# Mutations in a minibinder against TssE

The target was the type VI secretion system baseplate subunit TssE from Gammaproteobacteria.

Target sequence: MKERLLKRFSRWEEASHAAFEESDSNALMESIRDDLEKIYNTKRGTVLIDEDFGLPDFSYMLNGYSAPDVGLILQQLLLQTKKYEPRLDTLQVKYIEQNKFPGKLQFQLSARIKIIERELPFNVNAFLSDDGSVSLTAY

Starting binder sequence: SRRRRATEEDIEIYRSLAHLNYYPDYVSDRALRKFIRYLRRLVEEGNPVAEEVLRKVEDYARRRAQ

Predicted starting complex, target first:
């Protein structure tokens, strides 16, 4: 685990201080996406050393008996991302009501990745499944 | 010794260690001390996962305090 933390910070620092190339852009985007998937797939309360980390269990909303409270989900995606992913700025989250993926809720996240003299777009769809899992795909 | 089946508690302990390694700046001194106290209780109860993790967390806490 210490090795993963060092790898994450080393790659971020290198991208921030060196001339930026397109392949470094893809690695940075993938790193952020992987970190967000970790956050969104961690149930709040299961990290004993940081009780604020992760999403509440939304599975009770996805049972099909009532409309989900998408505003609550939006709020939690915003709060968790702003707190635990400092590389992103100007984060916006939008619920997509008419998606092509039955049994899933779709949220579009758009933001800017801050690096030394550039800003890069960060655009992912977050698909919340009825088993509580979240998958991220670029758009 | 006998193979021990992993418990939900063991998973949560490892998850907290991983979090400390990955997000150390988000872990307050109070949260760190609370986690150490919790691990010590589990060590007293004979949890080998807590024993392993406690050694690592105490070493980290000592270095951080200096």
């Amino acid at each position: 685990m210490k090795e993963r933390l060092l790898k994450r910070f080393s790659r971020w620092e290198e991208a921030s201080h060196a001339a930026f190339e397109e392949s470094d852009s893809n690695a940075l985007m993938e790193s952020i996406r992987d970190d967000l998937e970790k956050i969104y797939n961690t149930k709040r309360g299961t990290v004993l050393i940081d009780e604020d980390f992760g999403l509440p269990d939304f599975s009770y909303m996805l049972n099909g008996y009532s409309a989900p409270d998408v505003g609550l989900i939006l709020q939690q995606l915003l709060l968790q991302t702003k707190k635990y992913e400092p590389r992103l700025d100007t984060l916006q989250v939008k619920y997509i009501e008419q998606n092509k993926f039955p049994g899933k809720l779709q949220f579009q996240l758009s933001a800017r990745i801050k690096i030394i003299e550039r800003e890069l777009p960060f655009n992912v769809n977050a698909f919340l499944s009825d088993d509580g899992s979240v998958s991220l795909t670029a758009y | 010794s006998r193979r021990r089946r992993a418990t939900e508690e063991d998973i949560e302990i490892y998850r907290s260690l991983a979090h400390l390694n990955y997000y150390p700046d988000y872990v307050s001194d109070r949260a760190l001390r609370k986690f150490i106290r919790y691990l010590r209780r589990l060590v007293e109860e004979g949890n080998p996962v807590a024993e392993e993790v406690l050694r690592k967390v105490e070493d980290y806490a000592r270095r951080r305090a200096q």

All structures and effects on binding were computed from a model's assessment of the predicted interface, and none was measured.

## Lys34Arg

Binder Lys34, in helix 2, formed a salt bridge with target Glu51 and was replaced by arginine. The variant was predicted to bind more weakly than the starting binder, which remained the working design. It adopted a different pose, with Arg34 against target Trp12. Keeping the positive charge was apparently not enough to preserve the original arrangement in this background.

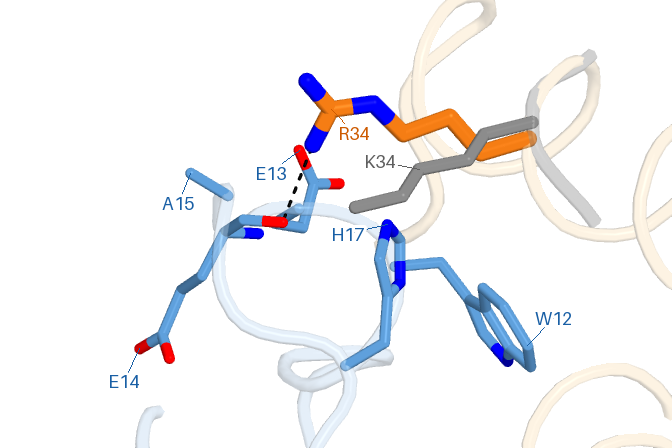
Lys34Arg with target Trp12, Glu13, Glu14 and His17, the old binder overlaid on the new pose (old side chain gray, new orange, target residues blue). Each close-up shows one of several predicted models, with close polar atoms joined by dashes; the text counts only contacts that most of the models share.

## Pro24Trp

Tryptophan replaced binder Pro24, a loop residue with no consistent target contact. Predicted binding was essentially unchanged, and the mutation was dropped. The pose shifted and Trp24 lay against target Arg4 and Leu5, but the added contact brought no evident benefit.

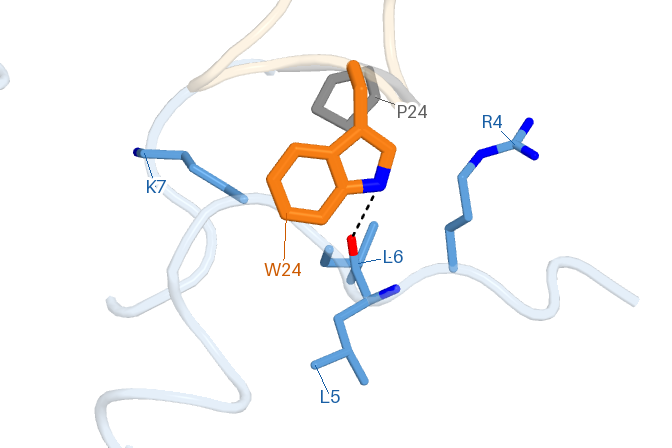
Pro24Trp with target Arg4, Leu5, Leu6 and Lys7.

## Leu17Tyr and Tyr26Lys

This variant combined two binder mutations. Leu17, in helix 1, had no persistent target contact, while Tyr26, in the loop, rested against target Lys83 and Tyr84 and hydrogen-bonded to the Lys83 backbone. The variant was predicted to bind more tightly and became the working design.

The pose shifted, yet Lys26 made the same contacts as the tyrosine it replaced, and Tyr17 found no regular partner. The contacts did not explain the gain, and neither mutation could be credited alone.

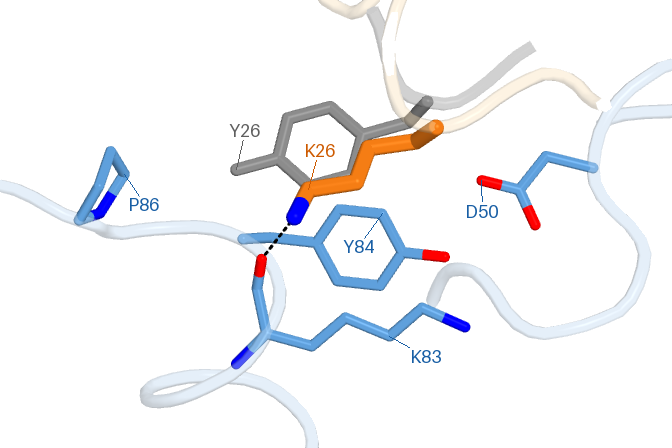
Tyr26Lys with target Asp50, Lys83, Tyr84 and Pro86.

## Leu20Phe and Tyr22Phe

Two residues in binder helix 1 became phenylalanine: Leu20, which touched target Ile49, and Tyr22, which lay against target Asp35 and hydrogen-bonded to it. This variant was predicted to bind much more weakly than the working design and was discarded. It could not be placed reliably on the target. Extra bulk beside target Ile49 and loss of the hydroxyl facing target Asp35 may both have contributed.

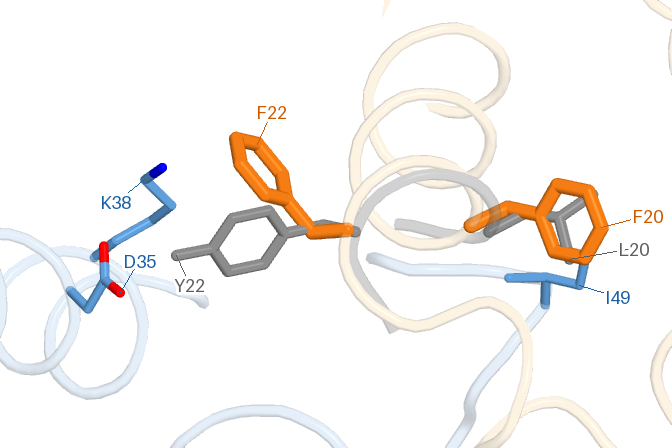
Leu20Phe and Tyr22Phe overlaid on the earlier design's pose, with target Asp35, Lys38 and Ile49.

## Arg15Asn

Binder Arg15, in helix 1, leaned against target Val47 and was changed to asparagine. The binder was then predicted to bind more weakly, so arginine stayed. Asn15 made no lasting target contact, probably because it was too short. In the shifted pose, binder His19 touched target Tyr84 and binder Tyr23 hydrogen-bonded to that residue's backbone, but binder Lys26 lost its hydrogen bond to the target Lys83 backbone.

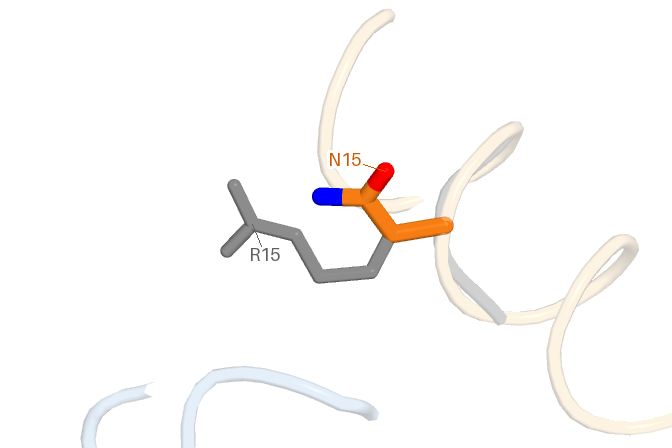
Arg15Asn, with the old binder overlaid on the new pose and no target residue near enough to draw.

## Lys34Phe

Phenylalanine was substituted for binder Lys34, the salt-bridge partner of target Glu51. Predicted to bind far more weakly, the variant was set aside. No dependable model of the complex emerged. An uncharged ring cannot form a salt bridge, so losing that pairing was a likely cause.

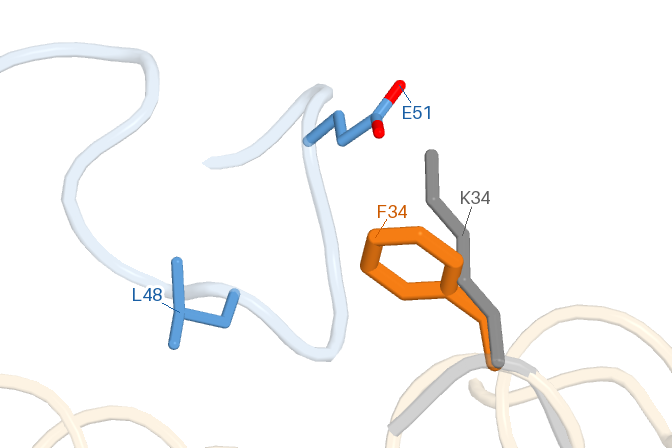
Lys34Phe overlaid on the earlier design's pose, with target Leu48 and Glu51.

## Ser16Arg

Binder Ser16, in helix 1, touched target Ile49 and hydrogen-bonded to the backbone of target Leu48 and Ile49. With arginine there, the binder was predicted to bind much more weakly, and serine was retained. The variant's position on the target was uncertain. Serine's short hydroxyl-bearing side chain had sat close to the target loop, where there was probably too little room for arginine.

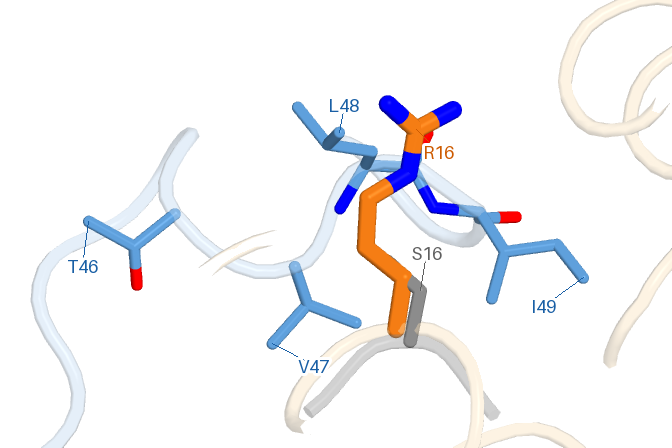
Ser16Arg overlaid on the earlier design's pose, with target Thr46, Val47, Leu48 and Ile49.

## Lys34Met

Binder Lys34, paired with target Glu51, was next changed to methionine. The result was predicted to bind far more weakly and was not carried forward. No binding mode could be assigned with confidence. Because methionine resembles lysine in length and flexibility but is neutral, the loss suggested that charge mattered here.

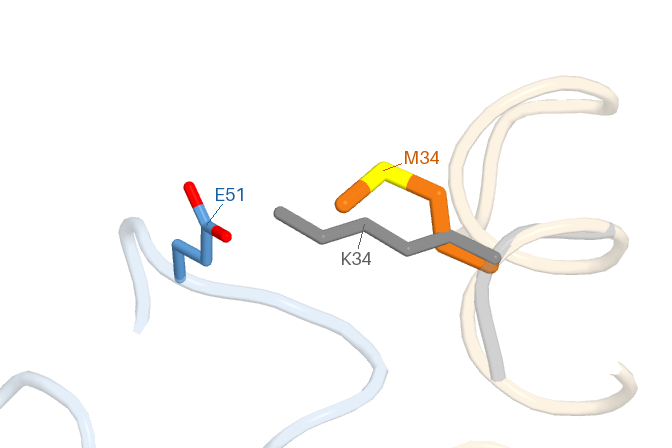
Lys34Met overlaid on the earlier design's pose, with target Glu51.

## Glu12Ser and Phe35Leu

Two binder side chains were made smaller. Glu12, in helix 1, had contacted target Leu48, and Phe35, in helix 2, had covered target Leu48 and Ile49. The double variant was predicted to bind more weakly, and neither mutation was kept.

Both new residues retained those contacts in a shifted pose, and binder Ser12 and Tyr23 gained hydrogen bonds to the backbone of target Thr46 and Tyr84, respectively. However, binder Arg15 left target Val47, while target Ile49 lost its contact with binder His19 and its backbone hydrogen bond to binder Ser16. The fit around the target loop may have loosened, although the two mutations' effects could not be separated.

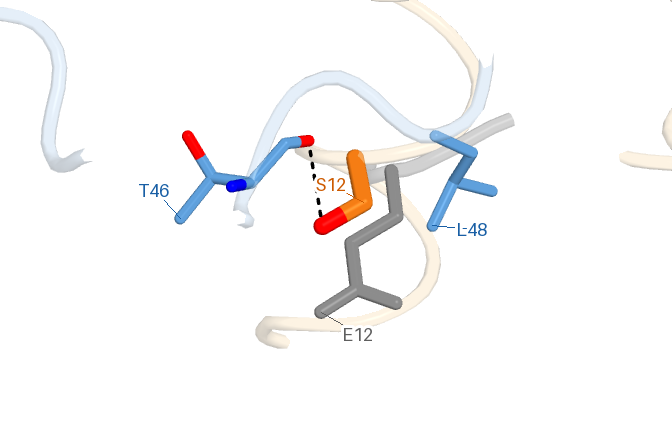
Glu12Ser with target Thr46 and Leu48.

## Leu20Phe

Binder Leu20, which rested on target Ile49, was now changed to phenylalanine alone. The variant was predicted to bind more weakly, so leucine remained. Phe20 still touched target Ile49, and binder Tyr23 gained a hydrogen bond to the target Tyr84 backbone. These contacts did not account for the decline, though a rigid ring may have fitted less well. The larger loss in the earlier double variant suggested that Tyr22Phe had added a cost there.

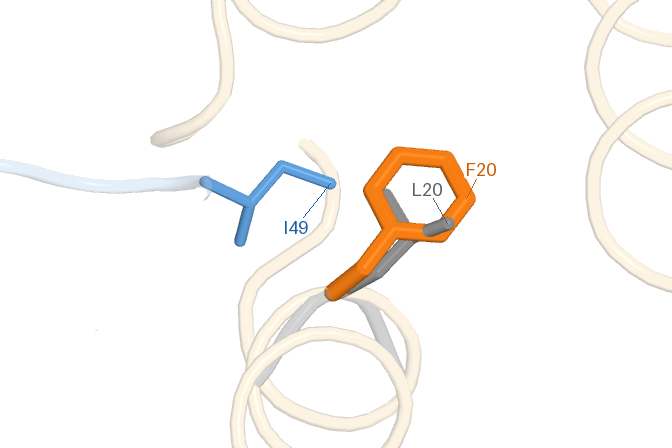
Leu20Phe with target Ile49, the old binder overlaid on the new pose.

## Tyr22Lys

Lysine replaced binder Tyr22, which touched and hydrogen-bonded to target Asp35. This variant was predicted to bind more tightly and was adopted as the working design. Lys22 formed a salt bridge with the same aspartate. A positively charged amine probably complemented the carboxylate better than a neutral hydroxyl had, whereas the phenylalanine tried earlier offered neither group.

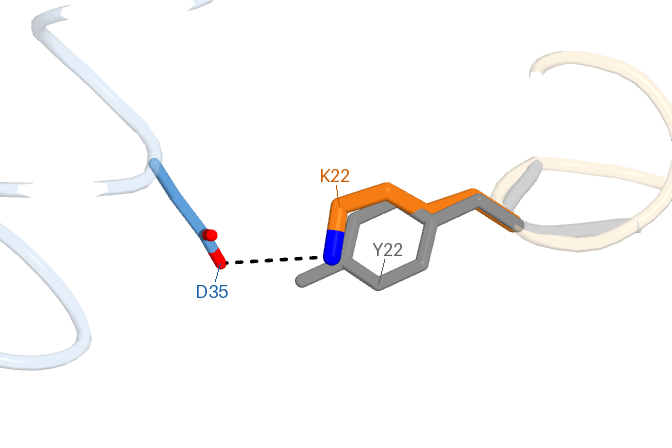
Tyr22Lys with target Asp35.

## Ala31Gly

Binder Ala31, in helix 2, only grazed target Ile49 and was reduced to glycine. The binder was predicted to bind more tightly as a result, and the mutation joined the working design.

Gly31 also made only marginal contact with target Ile49. Binder Lys34 gained a contact with target Leu48, whose backbone now hydrogen-bonded to binder Glu12 instead of Ser16. Glycine usually destabilizes helices, but removing the methyl group may have let the binder settle more favorably around the target loop.

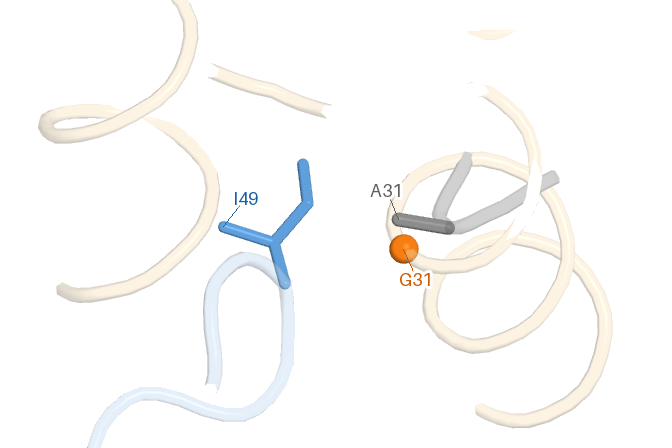
Ala31Gly with target Ile49.

## Pro24Gly and Lys34Arg

Glycine replaced binder Pro24, which had no regular target partner, and arginine replaced binder Lys34, which touched target Leu48 and paired with target Glu51. The variant was predicted to bind about as tightly as the working design, which was left unchanged.

Gly24 made no consistent contact. Arg34 kept the salt bridge, lay against both target residues and hydrogen-bonded to the Leu48 backbone, while binder Arg15 lost contact with target Val47. Arginine thus seemed acceptable when the salt bridge survived. The contrast with Lys34Arg alone could have reflected Pro24Gly or the mutations adopted in between.

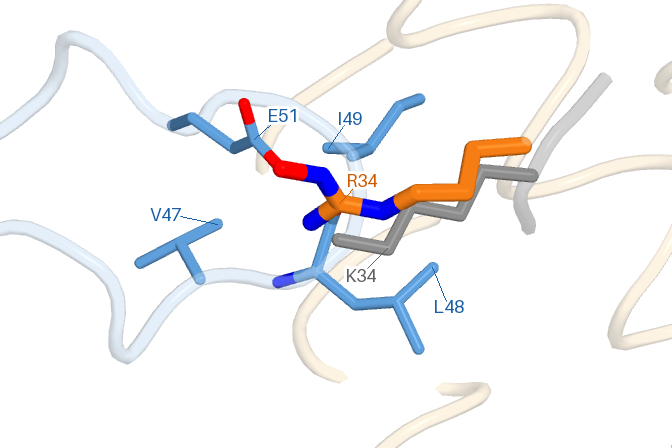
Lys34Arg with target Val47, Leu48, Ile49 and Glu51.

## Glu12Lys

This mutation reversed the charge of binder Glu12, which contacted target Leu48 and hydrogen-bonded to its backbone. It made little difference to predicted binding and was not retained. Lys12 had no stable target contact, and binder Phe35 lost touch with target Leu48. Binder Ser16 regained its hydrogen bond to that residue's backbone, which may have compensated.

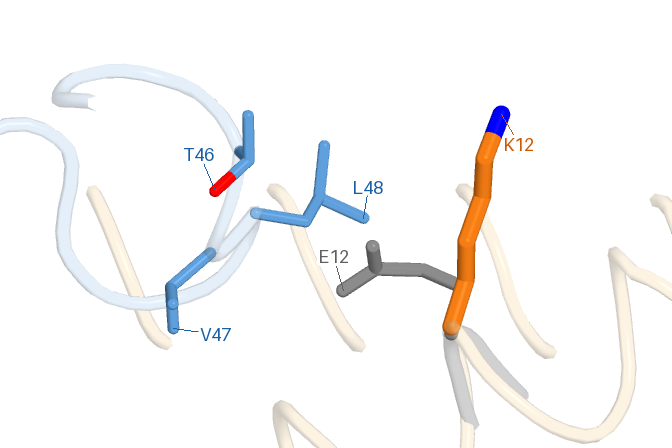
Glu12Lys with target Thr46, Val47 and Leu48.

## Lys22Asn and Tyr23Glu

Binder Lys22, salt-bridged to target Asp35, became asparagine, and binder Tyr23, a loop residue lying against target Phe53 and Tyr84, became glutamate. Together they gave a variant predicted to bind much more weakly, which was rejected. Its placement was too uncertain to assign contacts. Likely causes included losing the salt bridge and exchanging an aromatic ring for a carboxylate beside the target's aromatic patch, but neither mutation was tested alone.

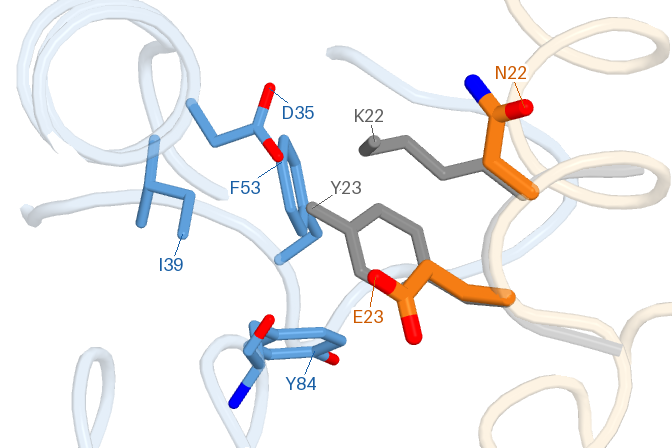
Lys22Asn and Tyr23Glu overlaid on the earlier design's pose, with target Asp35, Ile39, Phe53 and Tyr84.

## Ala18Asp and Glu44Ala

These mutations added a negative charge at binder Ala18, in helix 1, and removed one at binder Glu44, in helix 2. Neither residue had consistently touched the target. Predicted binding stayed about level, and the working design was kept. The replacements also lacked persistent contacts, which probably explained the neutral result.

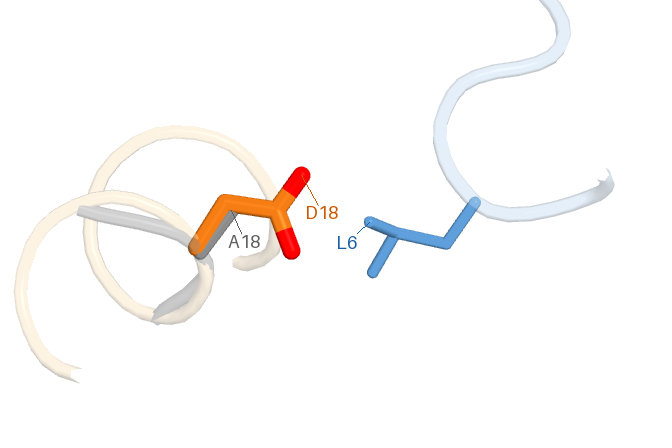
Ala18Asp with target Leu6, the old binder overlaid on the new pose.

## The resulting design

The best design carried Leu17Tyr, Tyr22Lys, Tyr26Lys and Ala31Gly. It was predicted to bind much more tightly than the starting binder, and its interface was modelled with confidence.

Final binder sequence: SRRRRATEEDIEIYRSYAHLNKYPDKVSDRGLRKFIRYLRRLVEEGNPVAEEVLRKVEDYARRRAQ

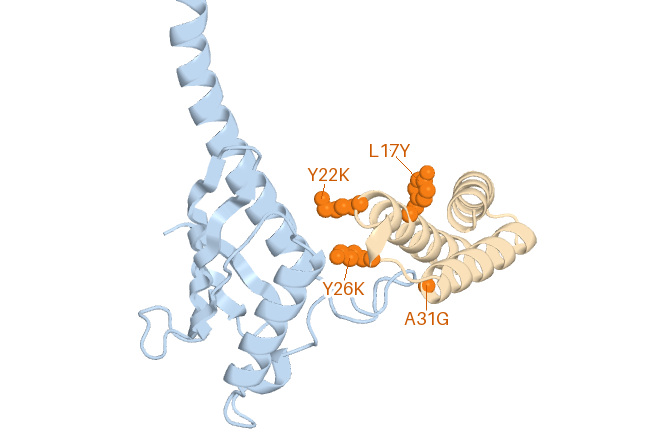
The final complex, with the target pale blue, the binder pale orange and side chains that differ from the start as orange spheres.

## What the predictions favored against TssE

The favored interface centered on the target loop from Thr46 to Phe53. Binder Leu20, Val27, Phe35 and Tyr38 provided hydrophobic cover for target Leu48 and Ile49, with leucine preferred over phenylalanine at position 20. Binder His19 lay along the loop and hydrogen-bonded to target Asp50, although it was never varied, nor were binder Val27 and Tyr38. The predictions favored small residues at binder positions 16 and 31, namely a serine able to hydrogen-bond to the target backbone and a glycine, along with a long arginine at 15 to reach target Thr46 and Val47.

Around this core, they favored positive charges at binder positions 22 and 34, facing target Asp35 and Glu51, and lysine served at both. Binder Tyr23 supplied an aromatic ring for target Phe53 and Tyr84, while binder Lys26, adopted together with Tyr17, reached target Lys83 and Tyr84. Binder positions 12, 18, 24 and 44 each tolerated at least one substitution without gain.

The predictions argued against a bulky residue at binder position 16, a larger one at 20, a shorter one at 15 and a neutral hydrophobic one at 34. On the less direct evidence of paired mutations, they also disfavored shrinking binder Phe35, putting phenylalanine or asparagine at 22, and exchanging the ring at 23 for an acid.